# A nanobody interface on an Asp23/Gls24 family protein

The binder covered a mixed surface of strands, helices and loops on its target, an Asp23/Gls24 family envelope stress response protein from Actinomycetes. The strands presented a cluster of arginines followed by a run of aliphatic residues, while the adjoining helices and loops offered largely hydrophobic ground, rich in leucine. All structures and effects on binding described here came from a model that predicts structure, and none from experiment.

Target sequence: MNSSGEVIAAILAALDTIDGLRPANTLGTEPPAWWPWDARGFAVDLTPTRVEVRVTAAQLPLTPLLDKAGEAVRAALAGTPWSDARVRLVVTELDAAAFDGEGRVT

Starting nanobody (VHH) sequence: EVQLVESGGGLVQAGGSLRLSCAASGFTFEIEVMDWYRQAPGKQRVVVASILETGSAAYSNSVKGRFTISRDNAKNTVYLQMNSLKPEDTAVYYCAAAGYDENDELPQYWGQGTQVTVSS

A model of the two together, with the target as the first chain:
């Protein structure tokens, strides 16, 4: 039995394997030192049928980056109550690193 | 059929301005990101500006402060206002768009390009 907190942690760990993506900073600043949990979890919306993760992208074009990340997230959901959930990674910000001359096409 | 059509390219003197447009049609889903790339003769295609569905925009250092990307989501159209143009901006400019489809896949589409030539 996986709690939503355990599933969010697994999703965040899956994103850590993807170069060029990170969870969006939904607080707008660094969390206070007293903050008791992983603040990156605020980037994950989890419902019984849907997983949505807000991300910052440091790589373009987005499609291959988000396809790879989506596969990793879906793998992390396997065997959980969310294994059949729809997964979307929503880019809310582009990092300047995306423009380092890497104009790959797909 | 999905199409992206660029327009607004042409010949302009250094210091001048051009406005490019890219109209997207045939999409049955919302477009999350629209981009401008450029390809100078003999060089790789590189991104110069991107704008998200939210209106959040980012620019390469070579165009920051001179170019402005904007979009009209109701028309699925993206614009690139290019000011203070330099001969180094001479390139074919390509529009690109991506968005989640009905299968939660994120296909990407490209336009045919529009030529921008900046003379000294």
């Amino acid at each position: 039995m996986n709690s939503s907190g355990e599933v969010i942690a697994a999703i965040l760990a899956a994103l850590d394997t993807i170069d060029g993506l990170r969870p969006a900073n939904t607080l707008g600043t660094e969390p206070p030192a007293w903050w008791p949990w992983d603040a990156r979890g605020f980037a994950v919306d989890l419902t019984p049928t849907r997983v949505e993760v807000r991300v910052t992208a440091a790589q373009l074009p987005l499609t291959p980056l988000l396809d790879k990340a989506g596969e990793a997230v879906r793998a992390a959901l396997a065997g959980t109550p969310w294994s059949d959930a729809r997964v979307r990674l929503v880019v809310t910000e582009l990092d300047a690193a995306a423009f380092d001359g890497e104009g790959r096409v797909t | 059929e999905v199409q992206l059509v660029e327009s607004g390219g042409g010949l302009v003197q250094a210091g001048g301005s051009l406005r490019l447009s890219c109209a997207a049609s045939g999409f049955t889903f919302e477009i999350e990101v629209m981009d401008w790339y450029r390809q100078a003769p003999g060089k790789q295609r590189v991104v110069v500006a991107s704008i998200l569905e939210t209106g959040s925009a980012a620019y390469s250092n070579s165009v920051k402060g001179r170019f402005t990307i904007s979009r009209d989501n109701a028309k699925n159209t993206v614009y690139l206002q290019m000011n203070s143009l330099k001969p180094e901006d001479t390139a074919v400019y390509y529009c690109a768009a991506a968005g989640y489809d009905e299968n939660d896949e994120l296909p990407q589409y490209w336009g045919q390009g529009t030529q921008v030539t900046v003379s000294s």

Residues were numbered sequentially along each chain, without an antibody numbering scheme. Each variant carried one substitution in the binder and was compared with the parent sequence, meaning the best design up to that point.

## The base of CDR3 and the CDR2 contact with the strand end

The first substitution, A98P, replaced a CDR3 alanine that only grazed target T63. The variant ranked far lower than the parent sequence, and the model could not place it on the target with confidence. So slight a contact hardly explained the loss. More probably proline, which restricts the backbone and has no amide hydrogen, distorted the base of the loop.

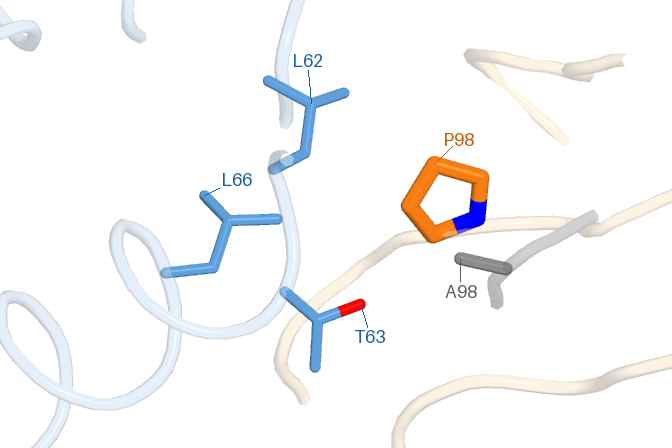
A98P, with the old side chain in gray, the new one in orange, and target L62, T63 and L66 in blue. In every panel, a dashed line is a polar contact in that particular model; the text counts only contacts that most of the models share.

In CDR2, L52P altered a leucine that lay against target V91, T92, E93 and L94, where a strand runs into a loop. It was predicted to be strongly deleterious. No reliable binding arrangement emerged, presumably because proline could not cover the same surface and may also have bent CDR2.

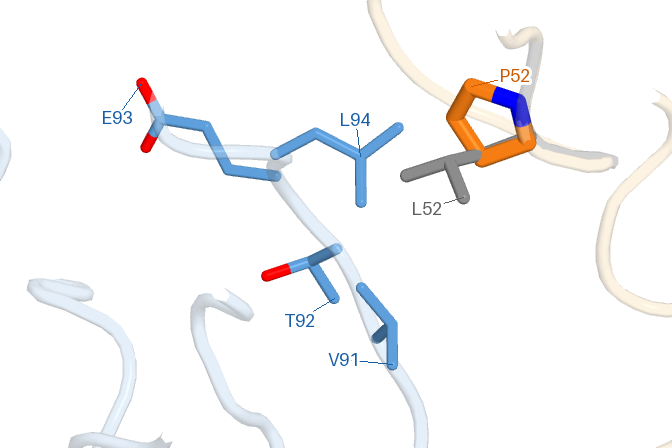
L52P laid onto the earlier design's pose, beside target V91, T92, E93 and L94.

L52R exchanged the same leucine, whose partners included the acidic target E93, for a positively charged residue. By the model, this variant was much less likely to bind, and its position on the target was uncertain. Any attraction to E93 apparently failed to repay the loss of a compact nonpolar side chain.

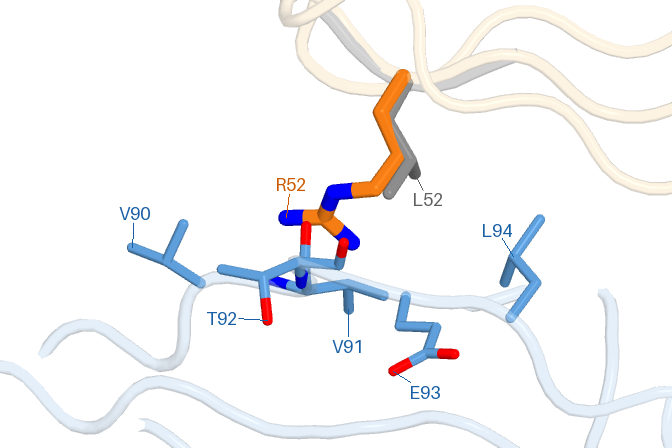
L52R laid onto the earlier design's pose, with target V90 through L94.

## CDR3 along the target strand

Y100S shortened a CDR3 tyrosine that rested on target R88 and L89 and hydrogen bonded to the L89 backbone. The variant was predicted to bind far worse and gave no well-defined complex. Serine keeps a hydroxyl group, but it probably could neither reach the strand nor replace the broad face of the ring.

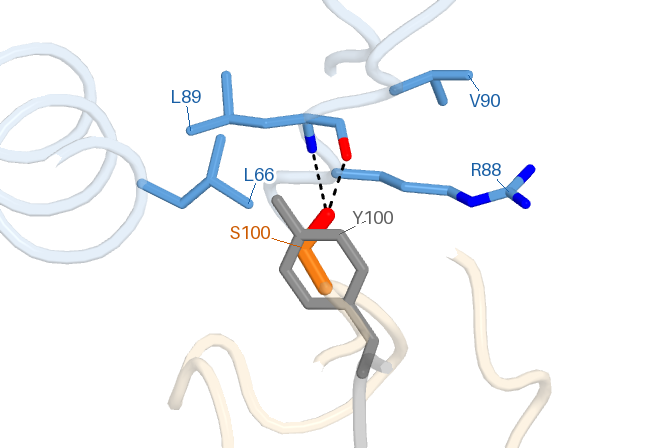
Y100S beside target L66, R88, L89 and V90.

Further along CDR3, P107T replaced a proline in marginal contact with target T63. This variant ranked higher and became the parent sequence. The threonine made no persistent contact of its own, but the binder shifted on the target. Releasing the proline's backbone constraint may have let neighbouring residues settle more favorably.

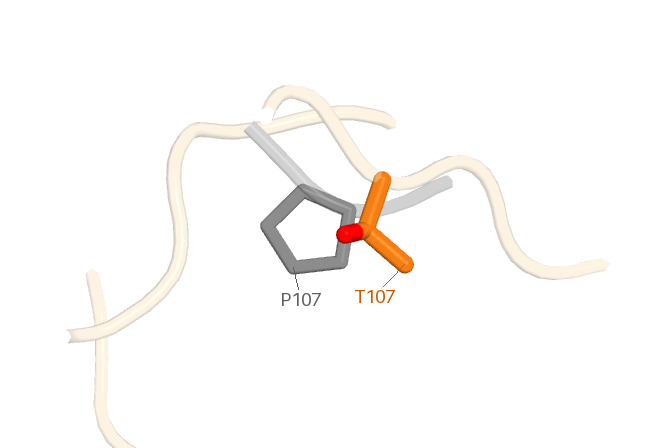
P107T, with the old binder laid onto the new pose and no target residue near enough to be drawn.

On this background, Y100E put an acidic residue in place of the tyrosine lying against target R88 and L89. The prediction was strongly deleterious, with no dependable placement of the binder. Although glutamate can pair with arginine, charge seemed no substitute here for aromatic packing and the hydrogen bond to the strand.

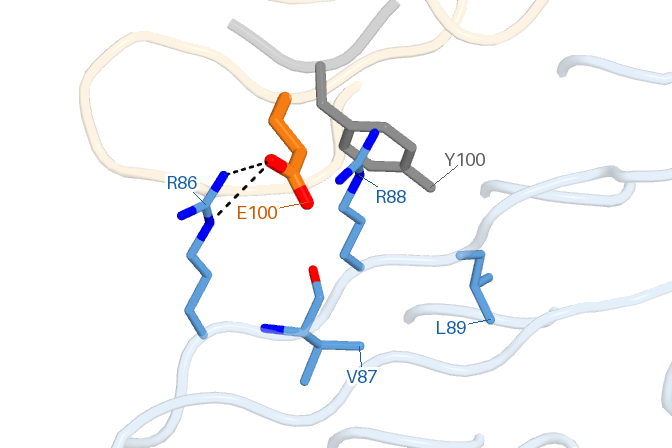
Y100E beside target R86, V87, R88 and L89.

## The flank of CDR2 and the helix around target T63

A57L enlarged a CDR2 alanine that brushed target L94 and T106. The change was predicted to be neutral and was not retained. Leucine still only skimmed L94, which suggested that this position was poorly placed to bury extra hydrophobic surface.

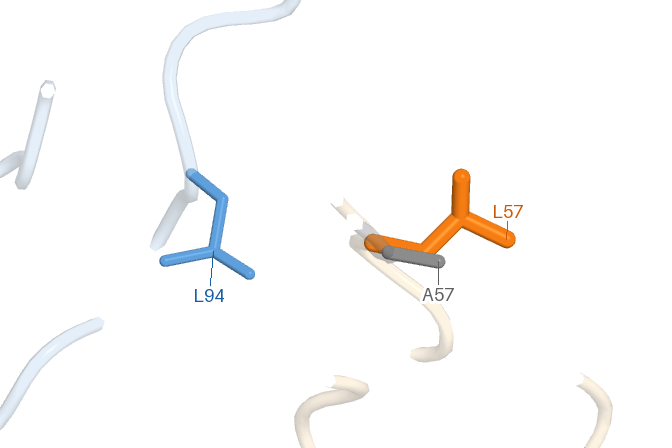
A57L beside target L94.

Near the end of CDR3, Q108Y replaced a glutamine that, in the current parent sequence, both packed against target T63 and hydrogen bonded to it. The variant ranked far lower. Tyrosine kept the packing without the hydrogen bond, but that loss need not have been the cause: a large, rigid ring may simply have fitted badly against the helix.

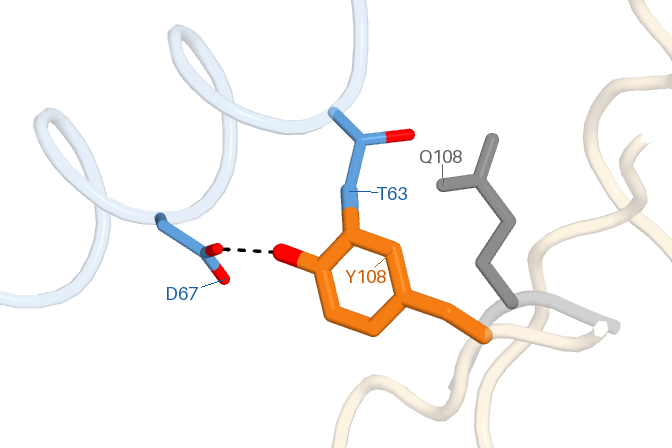
Q108Y beside target T63 and D67.

Y59I removed the aromatic ring from a CDR2 position in faint contact with target L60 and F99. Predicted binding was essentially unchanged, and the parent sequence was kept. Isoleucine retained only a glancing contact with F99, so the ring had probably contributed little.

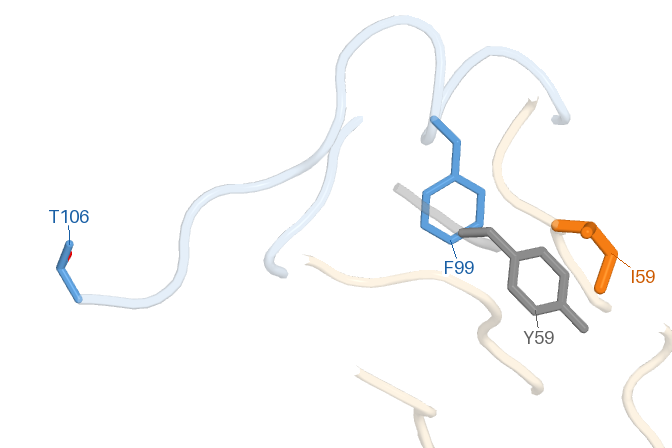
Y59I beside target F99 and T106.

Y59V put a still smaller branched residue in place of that tyrosine, at the edge of target L60 and F99. It ranked level with the parent sequence and was not adopted. Valine had no lasting contact with the target, consistent with a peripheral role for this position.

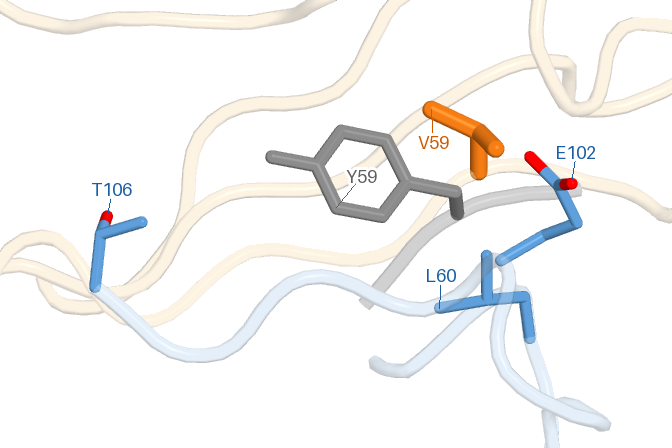
Y59V with target L60, E102 and T106.

L52Y introduced an aromatic ring where the CDR2 leucine met target V91 through L94. The model rated the variant far less likely to bind and found no convincing way to seat it. Together with the proline and arginine results, this implied a site selective for the size and shape of leucine as well as its nonpolar character.

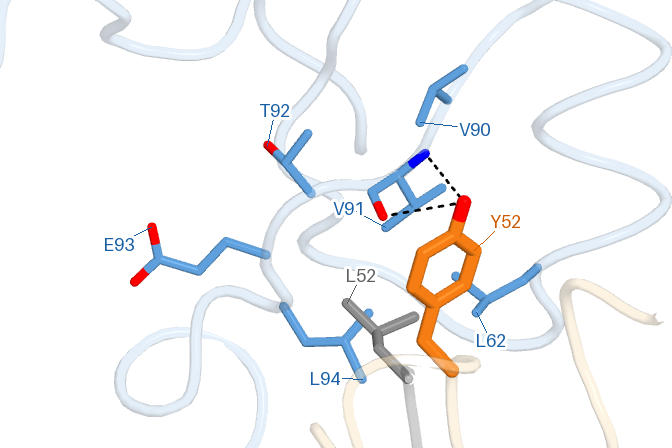
L52Y with target L62 and V90 through L94.

## CDR1, the arginine cluster and the rim

In CDR1, E32P replaced a glutamate that lightly touched target R88 and V90. The variant was predicted to bind much worse. The binder moved, leaving the proline just within reach of target L66 and L89. Binder E30 gained a salt bridge to target R88, binder A98 packed against target T63, and binder D104 formed a backbone hydrogen bond with target R74. However, binder Y100 and L106 lost their packing on target L89 and T63, respectively. Proline may have reshaped CDR1 and forced an unfavorable trade of contacts.

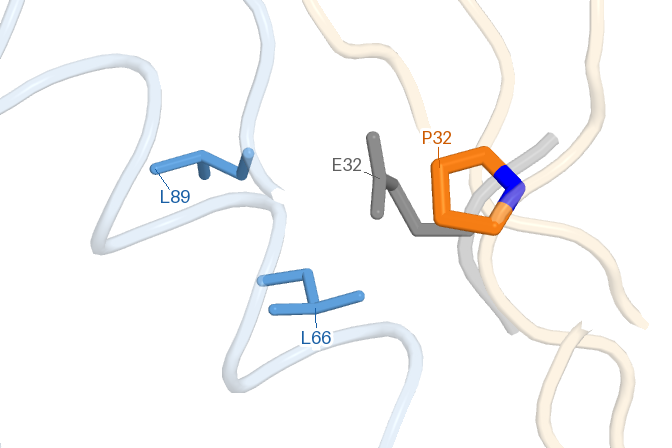
E32P, with the old binder laid onto the new pose, beside target L66 and L89.

D104E lengthened a CDR3 aspartate that formed salt bridges with target R50, R86 and R88 and packed against R86 and R88. This variant ranked lower. Glutamate still lay against R86 but paired only with R88. Since the charge was the same, the shorter side chain probably held its carboxylate in a better place within the cluster.

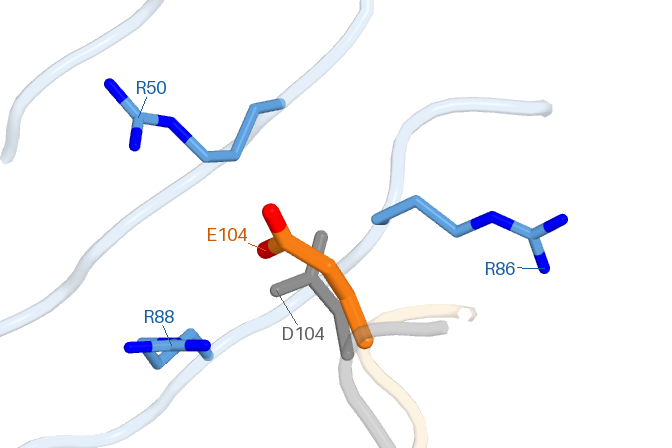
D104E among target R50, R86 and R88.

Y59E brought a negative charge to the CDR2 position where tyrosine grazed target L60 and F99. It was predicted to be neutral and was not carried forward. Glutamate made no stable target contact, although binder N61 gained a hydrogen bond to the backbone of target F99. Tolerance of both aliphatic and acidic residues suggested that the interface depended little on this side chain.

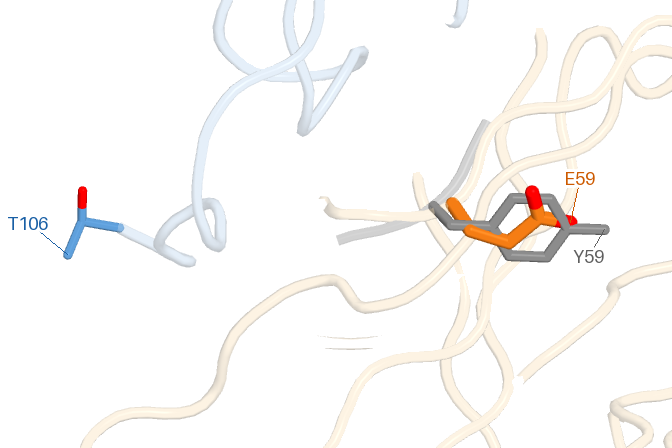
Y59E beside target T106.

N103Y placed an aromatic residue in CDR3 where asparagine had only just reached target R86. The substitution was predicted to be beneficial and joined P107T in the parent sequence. Tyrosine's contact with R86 was equally slight, so the contacts did not explain the gain.

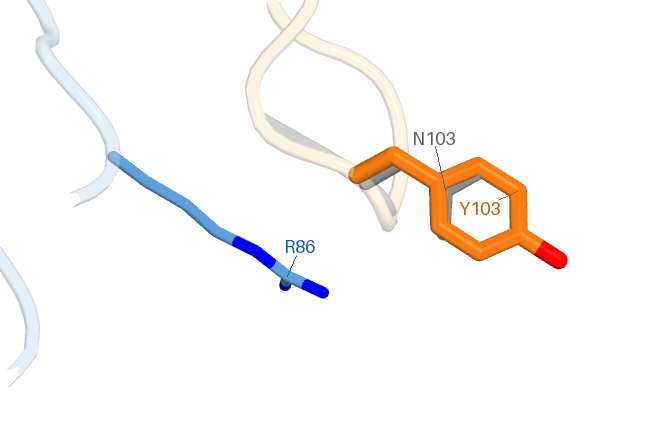
N103Y beside target R86.

## The strand backbone and the helical face

Y100F removed only the hydroxyl from the CDR3 tyrosine that covered target R88 and L89 and bonded to the L89 backbone. By the model, the variant was less likely to bind. Phenylalanine preserved the packing but lost the hydrogen bond, and a new salt bridge between binder K64 and target D100 evidently did not compensate. The penalty was milder than with serine or glutamate, suggesting that both ring and hydroxyl contributed.

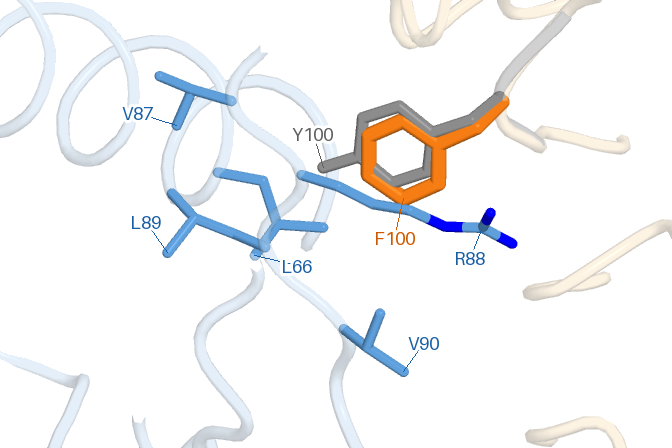
Y100F with target L66 and V87 through V90.

Q108L substituted a nonpolar residue of similar size for the glutamine that touched and hydrogen bonded to target T63. It ranked about the same as the parent sequence, which was kept. Leucine packed against target T63 and D67 without the hydrogen bond, and the binder shifted. Binder E32 now met target L66 and bonded to the backbone of target V91, while binder V33 gained packing on target T63 and binder L106 lost it. The hydrogen bond thus appeared replaceable, making bulk or shape the likelier problem with tyrosine here.

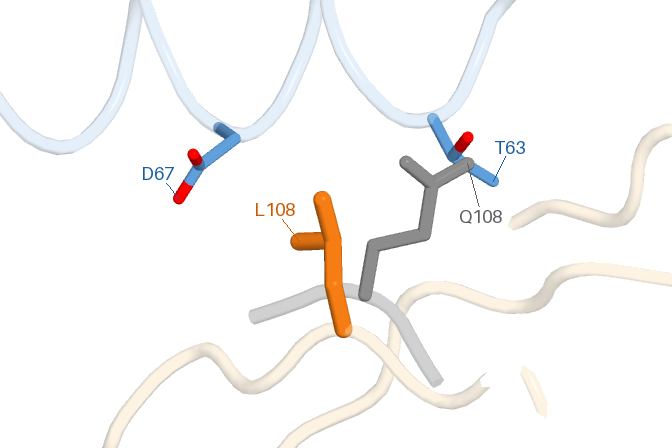
Q108L, with the old binder laid onto the new pose, beside target T63 and D67.

V33F enlarged a CDR1 valine that rested on target L62. The variant was predicted to bind better, and the substitution was retained. Phenylalanine kept the contact with L62 and extended to target T63 and L66, probably covering a largely nonpolar stretch of helix that valine had been too short to fill.

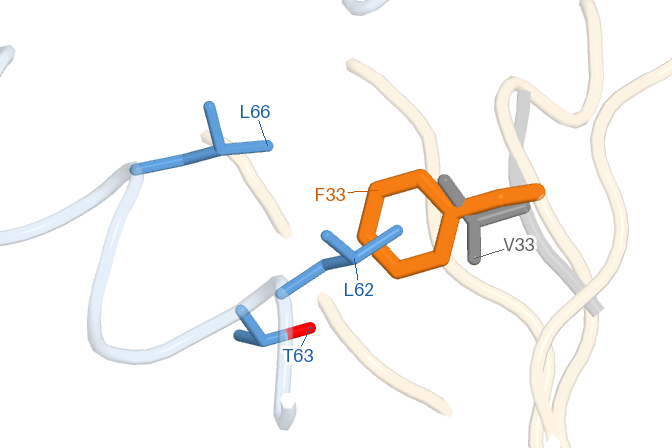
V33F beside target L62, T63 and L66.

## The interface as a whole

The best design combined V33F, N103Y and P107T. It ranked far higher than the starting sequence, and its interface was predicted with confidence.

Final sequence: EVQLVESGGGLVQAGGSLRLSCAASGFTFEIEFMDWYRQAPGKQRVVVASILETGSAAYSNSVKGRFTISRDNAKNTVYLQMNSLKPEDTAVYYCAAAGYDEYDELTQYWGQGTQVTVSS

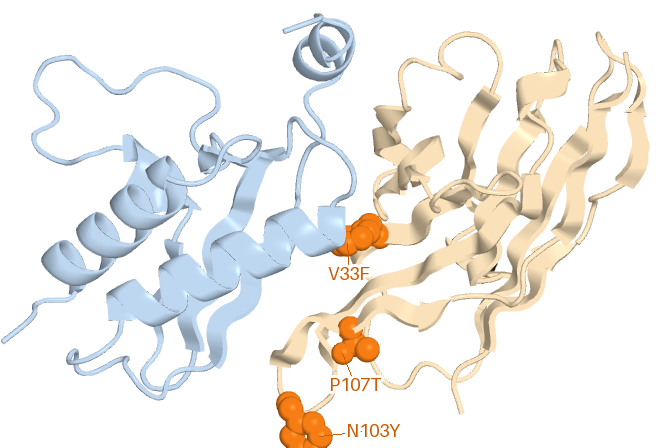
The final complex, with the target in pale blue, the binder in pale orange, and side chains that differ from the start as orange spheres.

Along the target's strands and the following loop, the predictions favored specific side chains: leucine at binder position 52 against target V91 through L94, tyrosine at 100 to cover target R88 and L89 and bond to the backbone, and aspartate at 104 to engage target R50, R86 and R88. On the helix bearing target L62, T63 and L66, they favored phenylalanine over valine at binder position 33 and a medium-sized residue, glutamine or leucine, at 108. Binder L106 also lay on this helix, while binder Y37, V47, S50, A58 and K64 together covered target L60, P61, L94 and F99, although none of these positions was varied.

Away from the close contacts, the model preferred threonine to proline at binder position 107 and tyrosine to asparagine at 103, and it was indifferent to the substitutions tried at 57 and 59. It disfavored proline at 32, 52 and 98, arginine or tyrosine at 52, tyrosine at 108, a longer acid at 104, and loss of either the ring or the hydroxyl at 100. A nearby opposite charge on the target did not, in these predictions, justify giving up a well-packed side chain.